Designing a nanobody against a cupin

The target is a cupin from Alphaproteobacteria: MNTDAFQKAAEAEGYKIDEPNSLSPNKHNAEHTHPFDAMVMVLEGEITIGCAGEDTTYGPGDSCTMAAETPHTETVGSEGVTLLVARR

The starting nanobody, numbered sequentially along its chain, is: EVQLVESGGGLVQPGGSLRLSCTTSTSLLSINVMGWYRQAPGKQRELVASITITGREYYADSMKGRFTISRDNARNTVFLEMNNLTTEDTAVYYCNARYLGNLFDINQYWGQGTQVTVSS

The predicted pose of the binder on its target:
């Protein structure tokens, strides 16, 4: 998986990128917010993010951006998910 | 509180090998990511390798092919096998455990470190 474009874009926008993190298979996180802007890129597995009544499933190579204070849910696929997470 | 204890460091000649161990006080099955980091004098701590709760392995580019991370769940132990060492691998090596509630709720625990010195 080539992550260079994601990392360069995140750094250009002032994000700090963390090392790869993993969530457990089938984990569901109820609606919540965070006080920072975030960007994520899926490296392996899948995660479904629910926002504003719409669910979107992200798989390897997919990325998304989520502004601070945006209500969302997270549902992790049956094989877990590993992601790069950046925040500012 | 999670306790992490590293061992296996020491002095080795260039081209040599070492195997580091990290024993945890809790089950590895409850830890989302286990990692090995290192810090050389005057440098920032950097990721060497990590292994996820599902067994996926990640390596820093400069370590690929030389270092191997693995785990023994029955012994609550994570290993780092280091081969073909050079003087640039001299550093204190730290074990790290990450617990994630969600993508943004991360709790980390660090071991005390074990010194690896590569010199001729």
């Amino acid at each position: 998986m080539n992550t260079d474009a994601f990392q360069k874009a995140a750094e250009a926008e002032g994000y700090k990128i963390d090392e790869p993190n993993s969530l457990s298979p089938n984990k569901h996180n109820a609606e919540h917010t965070h006080p920072f802007d975030a960007m994520v890129m899926v490296l392996e597995g899948e995660i479904t993010i629910g926002c504003a009544g719409e669910d979107t499933t992200y798989g390897p190579g997919d990325s998304c951006t989520m502004a601070a204070e945006t209500p969302h849910t997270e549902t992790v696929g049956s094989e877990g998910v590993t992601l790069l997470v950046a925040r500012r | 509180e999670v306790q992490l204890v590293e061992s296996g460091g020491g002095l080795v000649q260039p081209g040599g090998s070492l195997r580091l161990s990290c024993t945890t006080s809790t089950s590895l099955l409850s830890i989302n990511v286990m990692g090995w980091y290192r810090q050389a004098p005057g440098k920032q701590r950097e990721l060497v390798a990590s292994i996820t709760i599902t067994g996926r392995e990640y390596y820093a580019d400069s370590m690929k092919g030389r270092f191997t991370i693995s785990r023994d769940n029955a012994r609550n132990t994570v290993f780092l096998e280091m081969n073909n060492l050079t003087t640039e691998d001299t550093a204190v090596y730290y074990c790290n455990a990450r617990y994630l509630g969600n993508l943004f709720d991360i709790n980390q625990y660090w071991g005390q470190g074990t010194q690896v010195t590569v010199s001729s």

Nothing here was tested at the bench, and all structures and binding effects are a model's predictions.

The first design, R56H + N102I, is much less likely to bind, by the model, than the starting nanobody, which remains the template. In CDR2, R56 forms a salt bridge with the target's E44, while N102 in CDR3 rests against the target's N29. Histidine is shorter than arginine and mostly uncharged, and isoleucine removes a polar amide. The new complex cannot be placed reliably, and either replacement could be responsible.

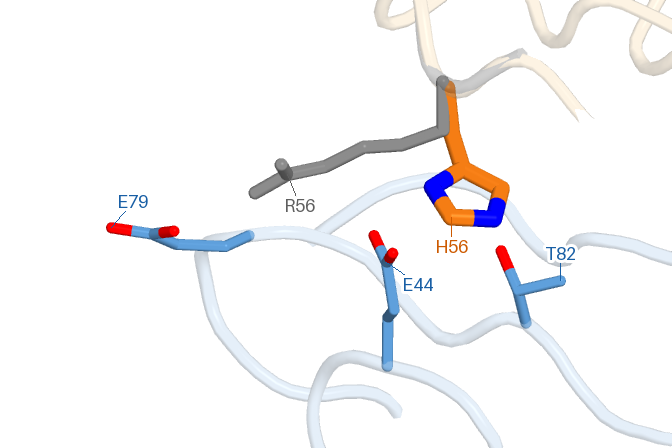
R56H laid onto the template's pose near E44, E79 and T82, with the old side chain gray, the new one orange and target residues blue. The close-ups each come from a single predicted structure, whose polar contacts are dashed; some don't hold up in repeat predictions, and the text doesn't count them.

With N32D in CDR1, predicted binding becomes far less likely, and no dependable pose emerges. The template's N32 hydrogen bonds to the backbone of the target's S22. Aspartate has nearly the same shape but is charged and cannot donate a hydrogen bond, which may explain the loss.

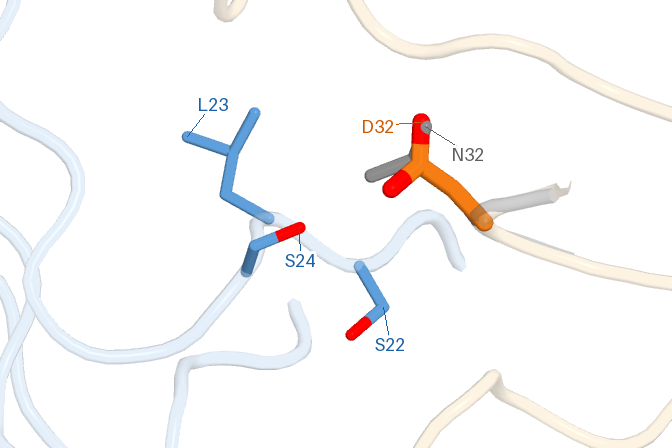
N32D laid onto the template's pose beside the target's S22, L23 and S24.

N102R + L103I makes the nanobody more likely to bind, by the model, and becomes the template. The longer R102 keeps the contact with the target's N29 and also reaches H32. I103 trades the target's L23 for I47, stays against E74 and L83, and adds a backbone hydrogen bond to E74. Next door, the binder's F104 leaves the target's H34 and picks up A86 and R87, while G101 loses its bond to the target's K27. The loop seems to settle into a better fit, though the credit belongs to the pair.

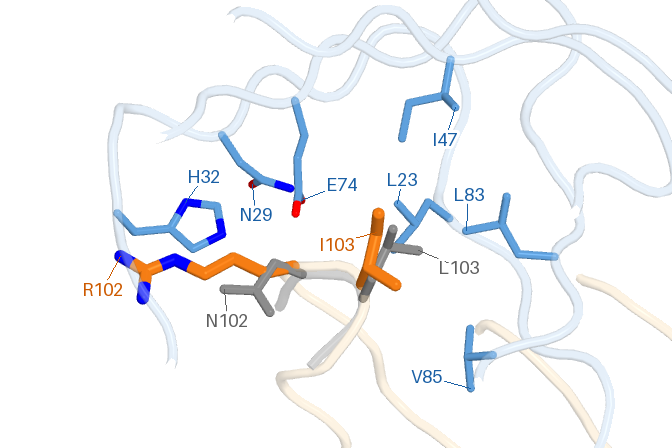
L103I and N102R among the target's L23, N29, H32, I47, E74 and L83.

The model rates L100S + F104M as much less likely to bind and cannot settle on a complex. In the template, L100 lies against the target's N21 and L23, and F104 covers a largely hydrophobic patch that includes the target's F36, A38, V40 and V85. Serine gives up nonpolar bulk and methionine swaps a rigid ring for a flexible chain, so both could weaken CDR3 packing.

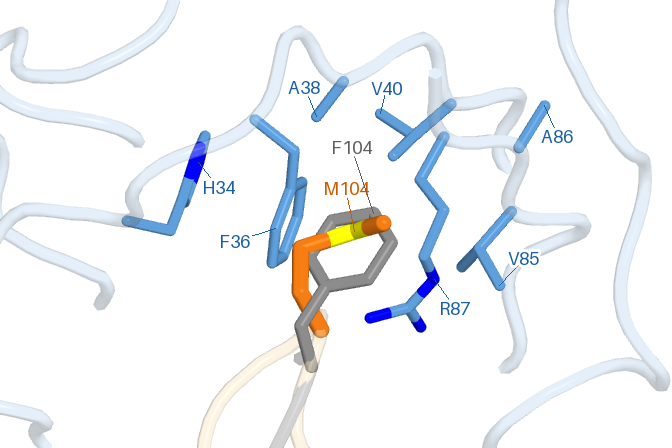
F104M near the target's F36, A38, V40, V85 and R87.

R98T, also in CDR3, sharply lowers the modelled chance of binding and leaves the pose uncertain. R98 makes a salt bridge with the target's D18 and a hydrogen bond to N21. Threonine is short and neutral, so it probably replaces neither.

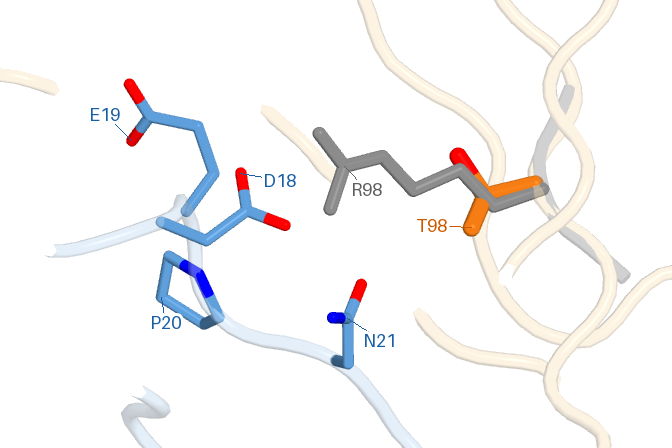
R98T laid onto the template's pose by the target's D18, E19, P20 and N21.

For Y58A + R98K, binding is again predicted to be far less likely, with no trustworthy placement. Alanine removes the CDR2 ring that leans on the target's T82. Lysine keeps the charge facing the target's D18 but lacks arginine's broad hydrogen-bonding head. Because the two come together, this does not show that lysine alone would fail.

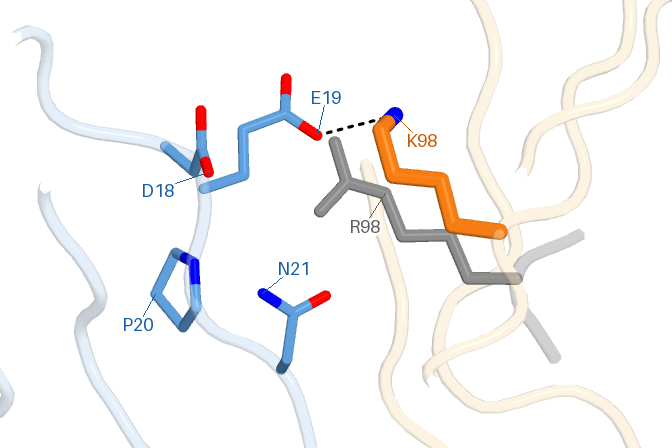
R98K beside the target's D18, E19, P20 and N21.

R56F is much more likely to bind, by the model, and is carried forward as the template. The salt bridge with the target's E44 goes, but the ring still touches E44 and now also lies against L43 and T82. The binder gains hydrogen bonds from N32 to the target's S22, framework Y37 to E19, and T52 to T82, while a few packing contacts go, including that of Y58 with the target's T82. An exposed salt bridge competes with water, and covering this strand surface with a ring is plausibly worth more.

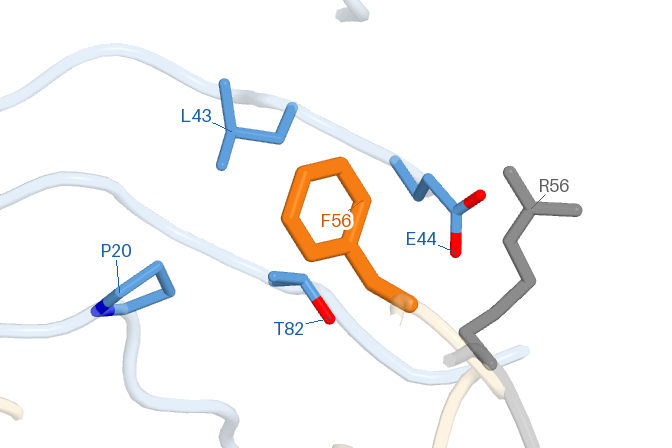
R56F against the target's P20, L43, E44 and T82.

T54R in CDR2 leaves the design far less likely to bind in the prediction. The small T54 hydrogen bonds to the target's E44 and T82 and nestles against G80 and V81. Arginine contacts the target's E79 instead, and the binder's T52 loses its hold on T82 as well. The long side chain apparently cannot fit the niche that threonine fills.

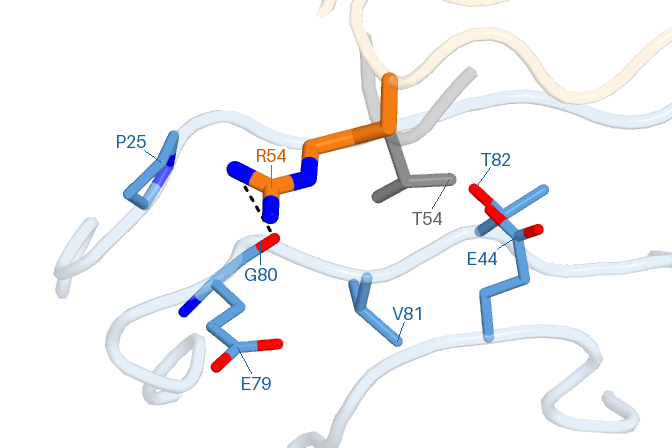
T54R near the target's E44, E79, G80, V81 and T82.

The modelled likelihood of binding drops steeply with F104V, and the pose is unresolved. The template's ring spans the target's F36, A38, V85 and R87. Valine is hydrophobic too, but is probably too small to cover that patch.

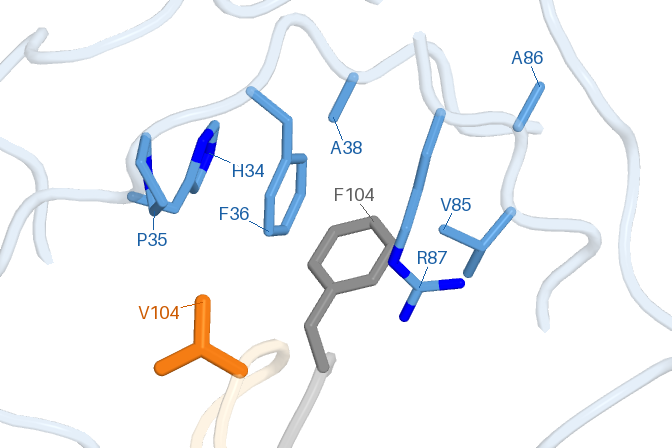
F104V among the target's F36, A38, V85 and R87.

R102S is much less likely to bind, according to the model. Where arginine lies along the target's N29 and H32, serine only grazes L23, N29 and E74. The binder's I53 also loses a backbone hydrogen bond to the target's S22. Reach seems to matter at 102.

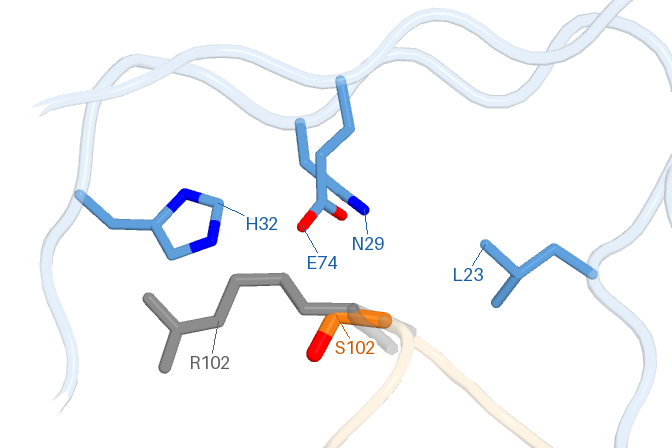
R102S near the target's L23, N29, H32 and E74.

F56I brings a large fall in the predicted chance of binding, with no reliable complex. Isoleucine keeps the position nonpolar, but its branched shape may not lie across the target's L43, E44 and T82 as the flat ring does.

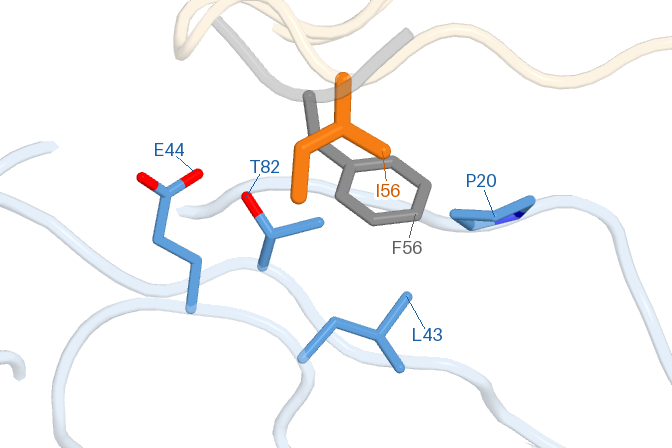
F56I beside the target's P20, L43, E44 and T82.

With F56L, the model likewise finds binding far less likely and the placement unclear. Leucine branches farther from the backbone than isoleucine, yet it does not stand in for the ring either. The gain at 56 therefore seems to depend on phenylalanine's size and shape as well as its hydrophobicity.

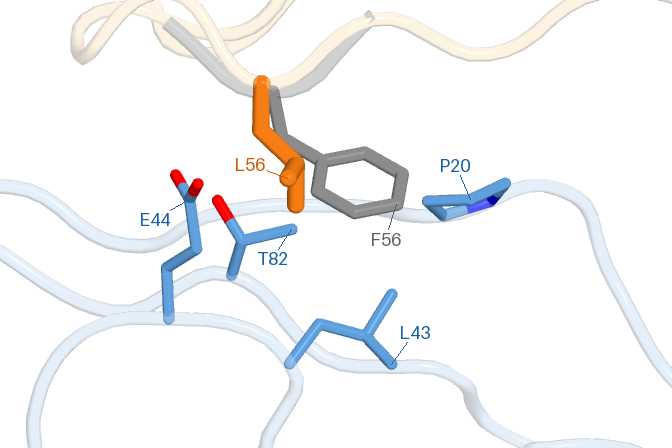
F56L laid onto the template's pose by the target's L43, E44 and T82.

T52N in CDR2 comes out much less likely to bind, by the model. Asparagine keeps threonine's hydrogen bond to the target's T82 and adds one to S22, but no longer packs against T82. The binder's N32 and I53 lose backbone bonds to S22, and T54 loses its bond to the target's E44. The larger amide may unsettle its neighbors at a cost that outweighs the new contacts.

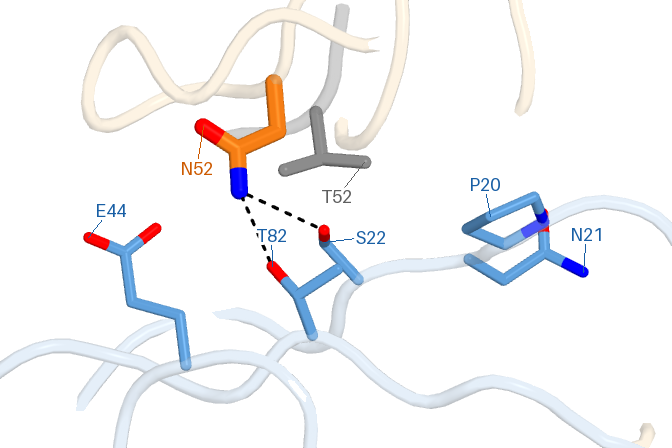
T52N near the target's N21, S22, E44 and T82.

Predicted binding is far less likely for L100E + F104Y, which yields no credible pose. Glutamate puts a charge where leucine meets the target's N21 and L23, and tyrosine adds a hydroxyl to the ring beside the target's F36, A38 and V85. Burying either polar group could be costly, but their effects cannot be separated.

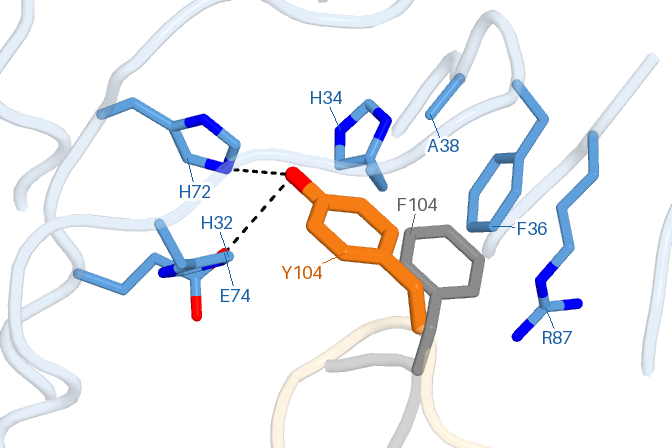
F104Y near the target's H34, F36, A38 and R87.

By the model, T54S + R102N is much less likely to bind. Serine still hydrogen bonds to the target's E44 but loses threonine's close packing and its bond to T82. Asparagine, the starting residue at 102, touches the target's N29 without reaching H32. Both side chains are smaller, and lost coverage at either site may be to blame.

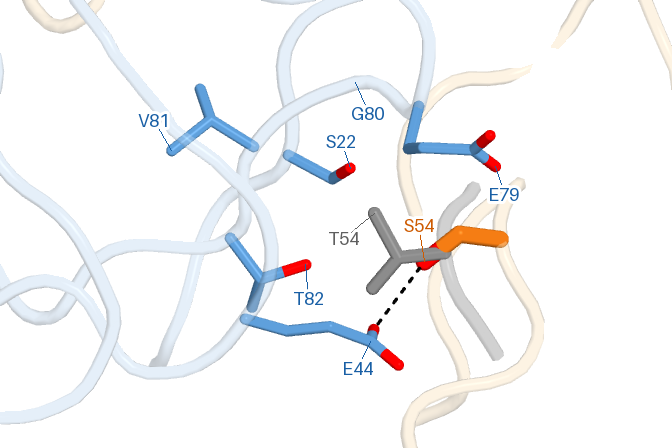
T54S beside the target's E44, G80, V81 and T82.

I106L in CDR3 makes binding far less likely in the model. Isoleucine only brushes the target's N21, whereas leucine rests on R87. Hydrogen bonds rearrange elsewhere, with the binder's N32 losing bonds to the target's S22 and S24, and T52 switching from T82 to S22. The local contacts do not explain so large a drop.

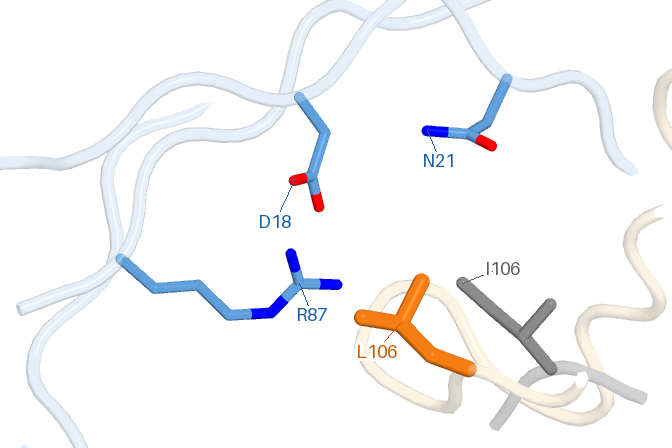
I106L near the target's D18, N21 and R87.

The best design overall carries R56F + N102R + L103I. By the model, it is much more likely to bind than the starting nanobody, and its interface is predicted with confidence.

Its sequence is: EVQLVESGGGLVQPGGSLRLSCTTSTSLLSINVMGWYRQAPGKQRELVASITITGFEYYADSMKGRFTISRDNARNTVFLEMNNLTTEDTAVYYCNARYLGRIFDINQYWGQGTQVTVSS

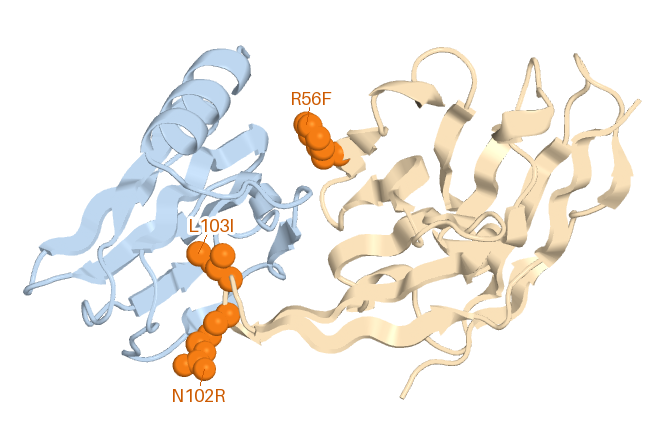
The final complex, with the target pale blue, the binder pale orange and the side chains that differ from the start as orange spheres.

The predictions favor a binder with two phenylalanine anchors, one at 56 across the target's L43, E44 and T82, and one at 104 against F36, A38, V85 and R87. Around the second, the favored CDR3 has leucine at 100 by the target's L23, isoleucine at 103 by L83 and V85, and a long arginine at 102 reaching N29 and H32, although the evidence for 100 and 103 comes only from paired replacements.

Between the anchors, the model prefers closely fitted polar residues: the binder's N32 at the target's S22, T52 and T54 at the target's T82, and R98 at the target's acidic D18 and E19. It also prefers isoleucine to leucine at 106, for unclear reasons. The predictions argue against aliphatic substitutes for either ring, a negative charge at 32, larger side chains at 52 or 54, and short ones at 98 or 102.